The starting design is a 126-residue nanobody modelled against a helix-turn-helix protein from Burkholderiales.

Target sequence: MATTPEVLVLPDGRMDRKNASKYLGNAPKTLAQWAVKGVGPRFIKRGRVWYFKEDLDHWLKAGAATSTAAARAMEAVQ

Starting nanobody: QVQLQESGGGLVQAGGSLRLSCAASGSTSSIYSMGWYRQAPGKEREFVAGINRIGNTDYADSVKGRFTISRDNAKNTVYLQMNSLKPEDTAVYYCAVDEREGGVLPPPGLLRGLYWGQGTQVTVSS

Residues are numbered sequentially along each chain, not by an antibody scheme. All structures and effects described here are computed predictions, not measurements.

The nanobody sits mainly by its CDR3, which lies along the target's loop from G38 to R46. The binder's D98, E99 and E101 form salt bridges with the target's R42, R46 and K45, respectively, while its R100 reaches the target's E54 and D55. The backbones of binder E101 and G102 hydrogen-bond to those of target F43 and V39. Further along CDR3, P107 and L110 rest against the target helix bearing H58. From CDR2, N52 and N56 hydrogen-bond to the target's backbone around K37 and G38.

Each trial mutates the best design so far, and its mutations carry forward only if the variant outperforms that design.

## Trial 1

Were the binder to take on N52D, E99A and V104F, the predicted result would be a large loss of binding. The variant has no dependable placement, so its new contacts are unknown. In CDR2, aspartate cannot donate the hydrogen bond that N52 probably gives to the target's G38 backbone. In CDR3, alanine forfeits the salt bridge to target R46, and phenylalanine enlarges a residue that only grazed target R42. Any of these could contribute.

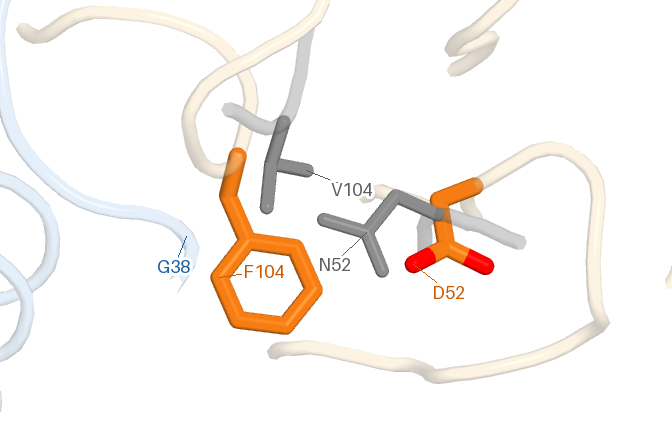
V104F and N52D are shown with target G38, with old side chains in gray, new ones in orange and target residues in blue. Here and below, any dashes link polar atoms that lie close in one sampled model; the text follows the consensus of the predictions, so the two can differ.

## Trial 2

The N56D, V104L and L110M variant's predicted affinity sinks below that of the best design so far. Its position on the target is uncertain. The binder's N56 bonded to the backbone of target K37 and G38, and a carboxylate is a poor partner for backbone carbonyls. The other mutations keep hydrophobic side chains near target R42 and against target E54 and H58, but their effects cannot be separated.

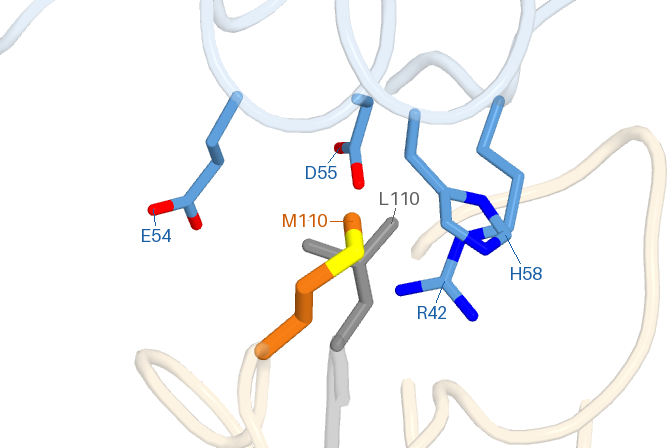
L110M is shown with target R42, E54, D55 and H58.

## Trial 3

If you make E99Q, G102Y and L110Q in this binder, predicted binding goes down sharply. No reliable complex emerges. Glutamine removes the charge that paired with target R46 and makes a hydrophobic contact with target H58 polar. Tyrosine adds a large ring where the binder's G102 met target V39 backbone to backbone, perhaps crowding that approach.

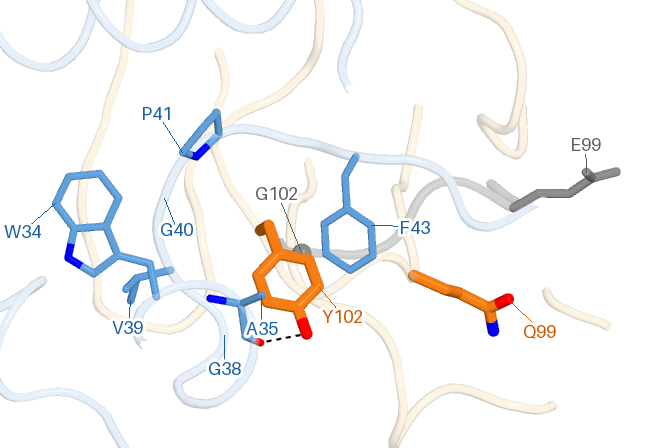
G102Y and E99Q are shown with target W34, A35, G38 to P41, and F43.

## Trial 4

D98W and G103A are evaluated together, and the computed call is strongly unfavorable. The model cannot place the variant with any certainty. Tryptophan gives up the salt bridge between binder D98 and target R42. Alanine adds a methyl group where binder G103 skimmed the target's G38 to G40, and may restrict a bend that glycine allows.

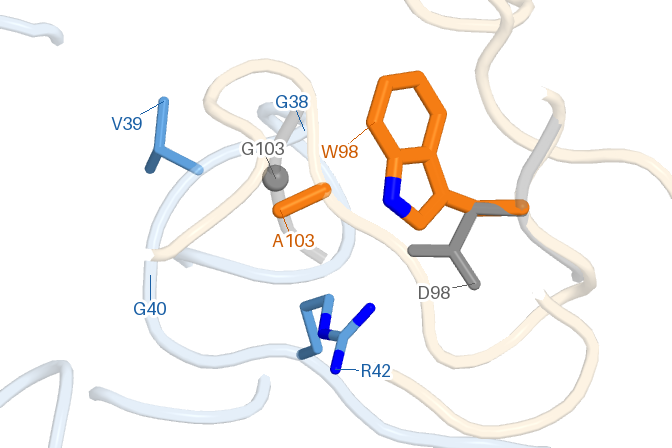
G103A and D98W, laid onto the earlier design's pose, are shown with target G38, V39, G40 and R42.

## Trial 5

According to the prediction, G102R makes the binder worse at holding the target. This mutation alone is enough to leave the binding arrangement in doubt. Arginine still has a backbone that could bond to target V39, so the likely difficulty is the side chain. Glycine may be needed here for its small size or its unusual freedom of backbone angles.

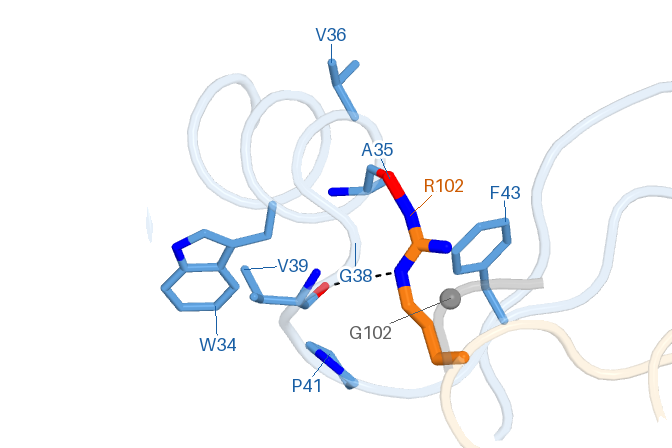
G102R is shown with target W34, A35, V36, G38, V39, P41 and F43.

## Trial 6

The R100P, G102S and P106D variant is predicted to bind the target far worse. It finds no settled position. Proline removes the salt bridges from binder R100 to target E54 and D55, and constrains the chain just before binder E101 pairs with target F43. Serine again displaces the glycine at 102, while aspartate replaces a ring that lay against target R42. No single cause stands out.

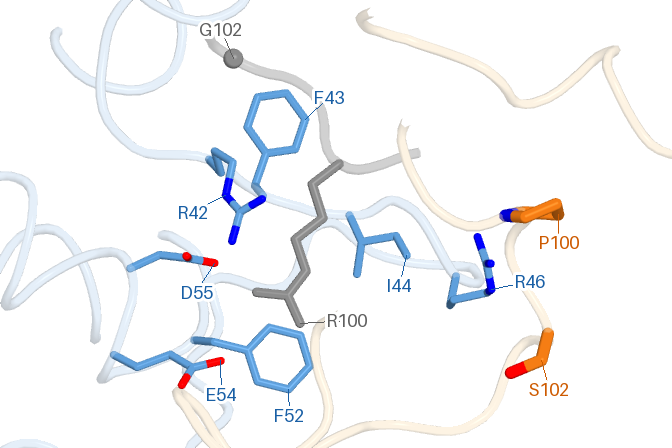
R100P and G102S, laid onto the earlier design's pose, are shown with target R42, F43, I44, R46, F52, E54 and D55.

## Trial 7

Were the binder to take on R100M, the expected result would be an improvement in binding. Arginine formed salt bridges with target E54 and D55, but it also lay against the hydrophobic F43 and F52 and brought its positive charge close to R42. Methionine keeps the contacts with target R42, F43 and F52 and adds I44. A flexible, uncharged side chain probably suits this patch better, relieving the repulsion while covering nonpolar surface.

Other contacts shift too. The binder's I54 now leans on target K37, its D98 packs against target R42, and its R112 gains a backbone hydrogen bond to that same arginine. Binder E101 loses its packing and salt bridge with target K45. R100M is carried forward.

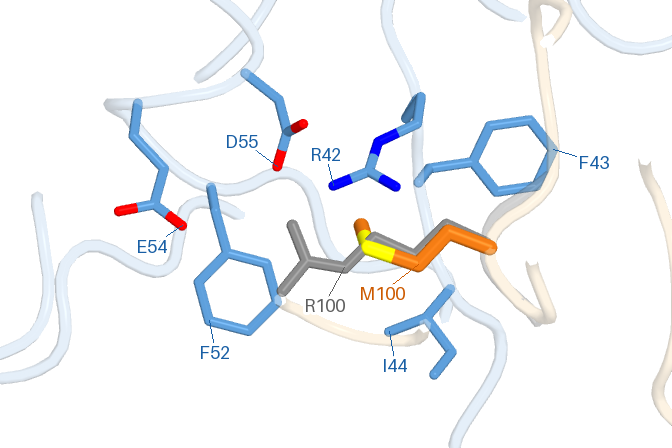
R100M is shown with target R42, F43, I44, F52, E54 and D55.

## Trial 8

The I54R, M100R and G109S variant's computed affinity sinks far below that of the best design so far. Its contacts cannot be read reliably. Restoring arginine at 100 undoes the previous gain, but may not explain everything, since the starting design docked with it. I54R also changes the CDR2 residue lying on target K37 and G38, and G109S alters a CDR3 position with no consistent contact.

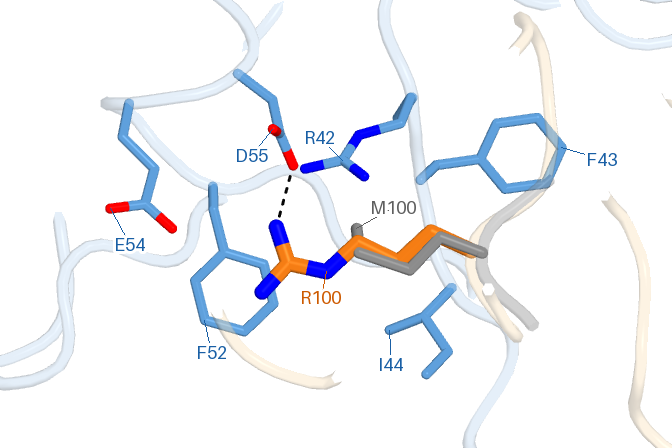
M100R is shown with target R42, F43, I44, F52, E54 and D55.

## Trial 9

If you make N56D and E101D in this binder, binding is expected to go down steeply. The model offers no trustworthy placement. N56D again removes the amide facing the target's K37 and G38 backbone. E101D keeps the charge but shortens a side chain that lay on target F43, which might weaken both that contact and the accompanying backbone bond.

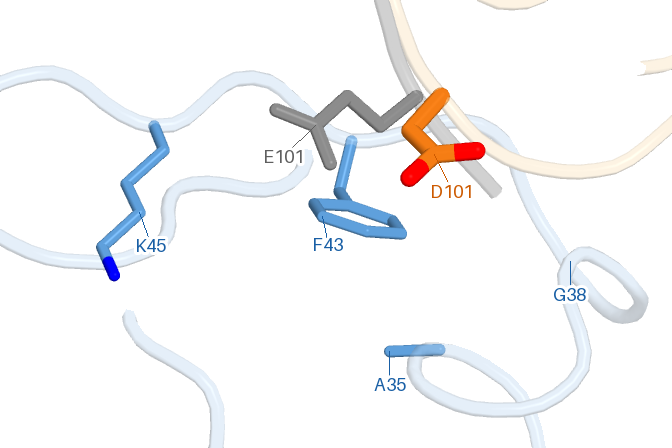
E101D is shown with target A35, G38, F43 and K45.

## Trial 10

I54F and E101V are assessed as a pair, and the predicted effect is strongly unfavorable. The complex is left unresolved. Phenylalanine brings a rigid ring to the CDR2 position against target K37 and G38. Valine, like aspartate, is shorter than the binder's E101, so reach along target F43 may matter, although neither replacement is tested alone.

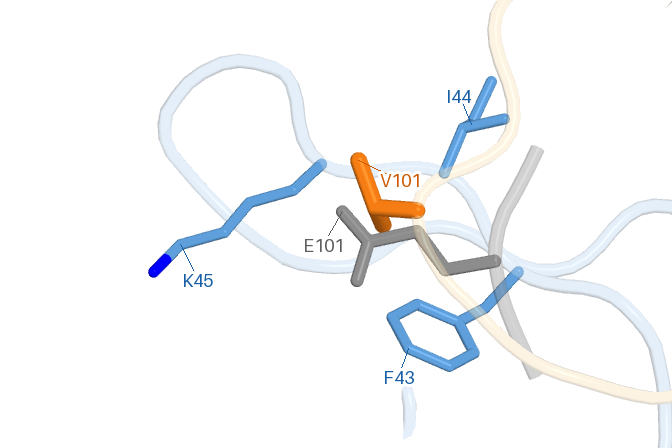
E101V is shown with target F43, I44 and K45.

## Trial 11

According to the prediction, D98G, G102M and R112Y make the binder much worse at holding the target. No convincing arrangement remains. Glycine strips away the side chain paired with target R42, and methionine fills the position already shown to be sensitive. The binder's R112 lay on target F52 and formed a salt bridge with target E54; tyrosine could supply the packing but not the charge.

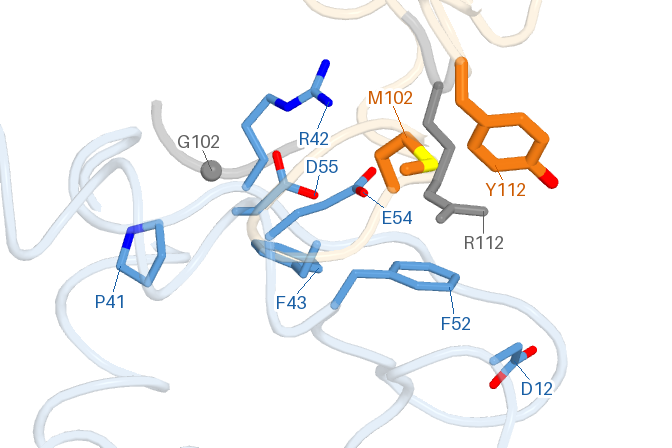
G102M and R112Y, laid onto the earlier design's pose, are shown with target D12, P41, R42, F43, F52, E54 and D55.

## Trial 12

The N56Q, P106W and L110F variant binds the target far worse in the model. Where it would sit is unclear. Glutamine keeps the amide but lengthens its path to the target's K37 and G38 backbone. Tryptophan replaces a proline that touched target R42 and may have shaped CDR3. Phenylalanine changes the contact with target E54, D55 and H58, but cannot be blamed individually.

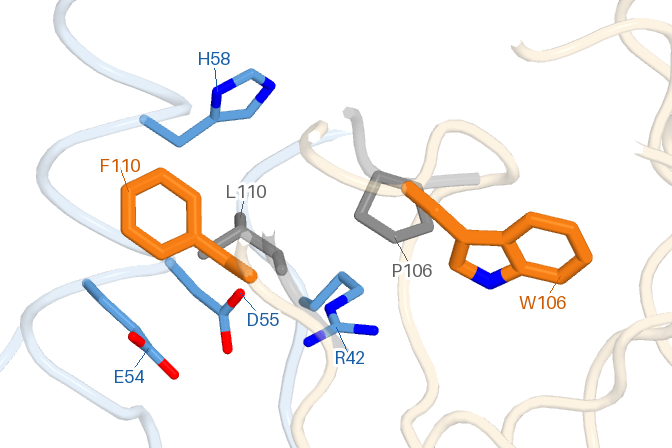
L110F and P106W are shown with target R42, E54, D55 and H58.

## Trial 13

Were the binder to take on Y32E, the modelled result would be a loss of binding. The CDR1 tyrosine only brushed target A35 and G38, and glutamate makes no lasting contact. The backbone bond between binder G102 and target V39 also disappears. This suggests that the tyrosine helps indirectly, perhaps by supporting CDR3.

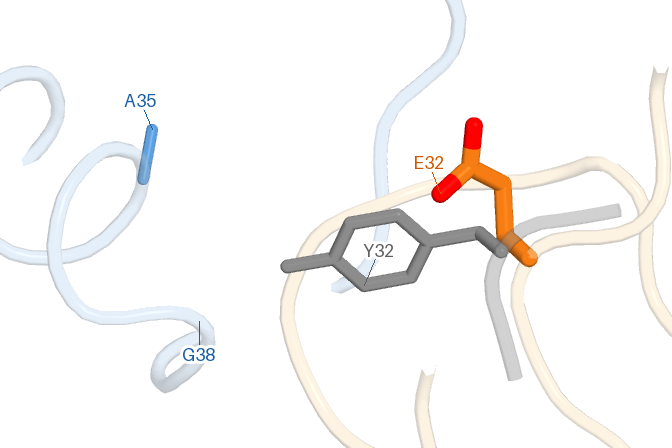
Y32E is shown with target A35 and G38.

## Trial 14

The N56D, P106Q and R112G variant's expected affinity falls well below that of the best design so far. It cannot be positioned reliably. The binder loses its amide beside target K37 and G38, its proline against target R42, and the arginine spanning target F52 and E54. Every variant with N56D has fared worse, though always with other mutations present.

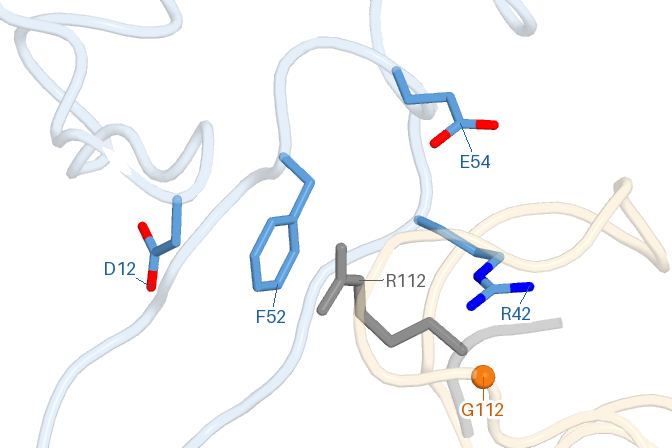
R112G is shown with target D12, R42, F52 and E54.

## Trial 15

If you make R53S and L111Q in this binder, predicted binding goes up. Neither position, one in CDR2 and the other in CDR3, touches the target consistently before or after, so the contacts do not explain the gain. Removing a positive charge near a basic stretch of the target, or changing how the loops settle, might help. Both mutations are carried forward.

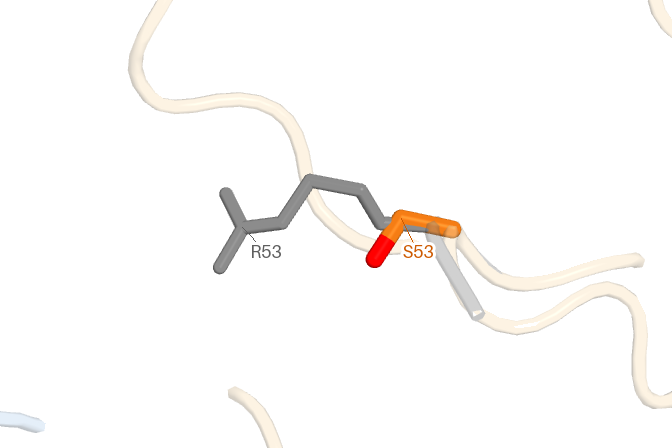
R53S is shown with no target residue close enough to be drawn.

## Trial 16

Y32F and L114D are evaluated together, and the prediction is strongly unfavorable. The light touches of binder Y32 on target G38 and binder L114 on target R42 both vanish. Binder R112 gains a salt bridge with target D55, but binder I54 leaves target G38, binder L110 leaves target D55, and binder K64 loses its hydrogen bond to target T68. These peripheral positions may help seat the loops, though their shares are unknown.

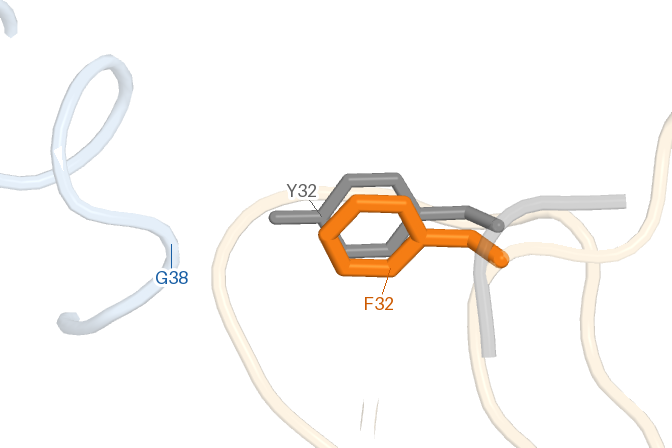
Y32F is shown with target G38.

## Trial 17

According to the prediction, M100P and G103L leave the binder far less able to hold the target. The model settles on no clear complex. Proline lacks methionine's reach across target R42, F43, I44 and F52, and stiffens the backbone. Leucine adds bulk where glycine passed close to target G38 to G40. Both are plausible liabilities.

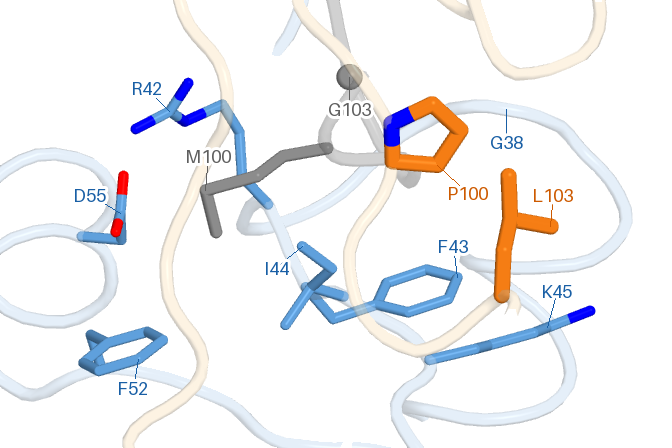
M100P and G103L, laid onto the earlier design's pose, are shown with target G38, R42 to K45, F52 and D55.

## Trial 18

The I54R, L105F and L110W variant is predicted to bind the target better. The binder's R54 keeps isoleucine's contacts with target K37 and G38 and adds a hydrogen bond to the backbone of V36, at the end of a helix where carbonyls can accept one. Binder W110 covers target E54, D55 and H58 as leucine did, with a broader surface. Position 105 still has no regular contact.

The binder's G103 gains a backbone bond with target G40, and its V104 now rests on target W59. Lost are the G102 bond to target V39, the D98 packing on target R42 and the K64 bond to target T68. No mutation can take sole credit, but I54R, also present in trial 8, is evidently acceptable in this setting. All three are carried forward.

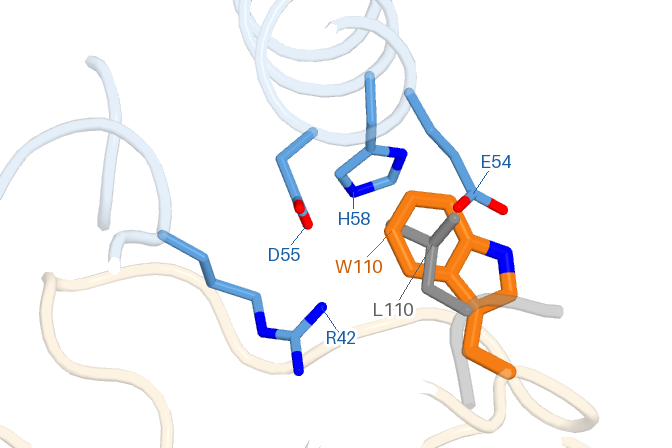
L110W is shown with target R42, E54, D55 and H58.

## The final design

The best design overall combines R53S, I54R, R100M, L105F, L110W and L111Q. Its modelled interface is well defined, and its predicted binding is far better than the starting design's.

Final sequence: QVQLQESGGGLVQAGGSLRLSCAASGSTSSIYSMGWYRQAPGKEREFVAGINSRGNTDYADSVKGRFTISRDNAKNTVYLQMNSLKPEDTAVYYCAVDEMEGGVFPPPGWQRGLYWGQGTQVTVSS

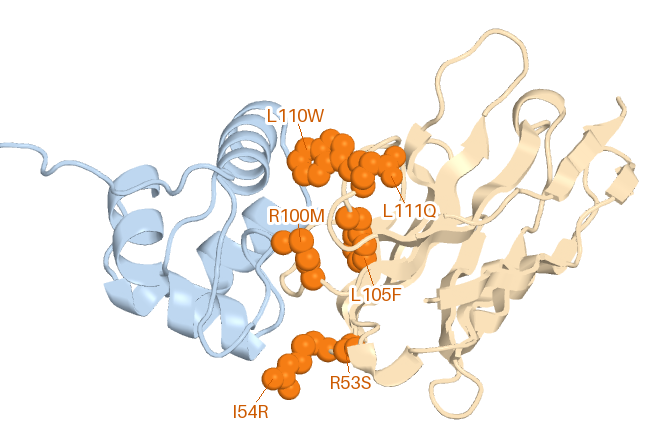
The final complex is shown with the target in pale blue, the binder in pale orange and the side chains that differ from the start as orange spheres.

## What this target wants

The predictions favor a CDR3 that follows the target's loop backbone to backbone, with binder G103 at target G40 and binder E101 at target F43. The clearest preference is at binder position 100, where methionine suits the patch of target R42, F43, I44 and F52 better than arginine does, despite the lost salt bridges. Complementary charges remain around it, with binder D98 at target R42 and binder R112 at target E54.

Along the target's helix, the favored design places the binder's nonpolar V104, P107 and W110 against W59, H58 and the neighboring acidic residues. In CDR2, it offers hydrogen-bond donors, N52, R54 and N56, to the target's backbone from V36 to G38, while binder T57 and D58 reach target R72 and T68.

The predictions argue most directly against arginine at binder positions 100 and 102 and glutamate at 32. On weaker evidence from combined mutations, they also discourage aspartate at 52 or 56, proline at 100, shortening E101, and replacing D98, G102, G103, P106 or R112.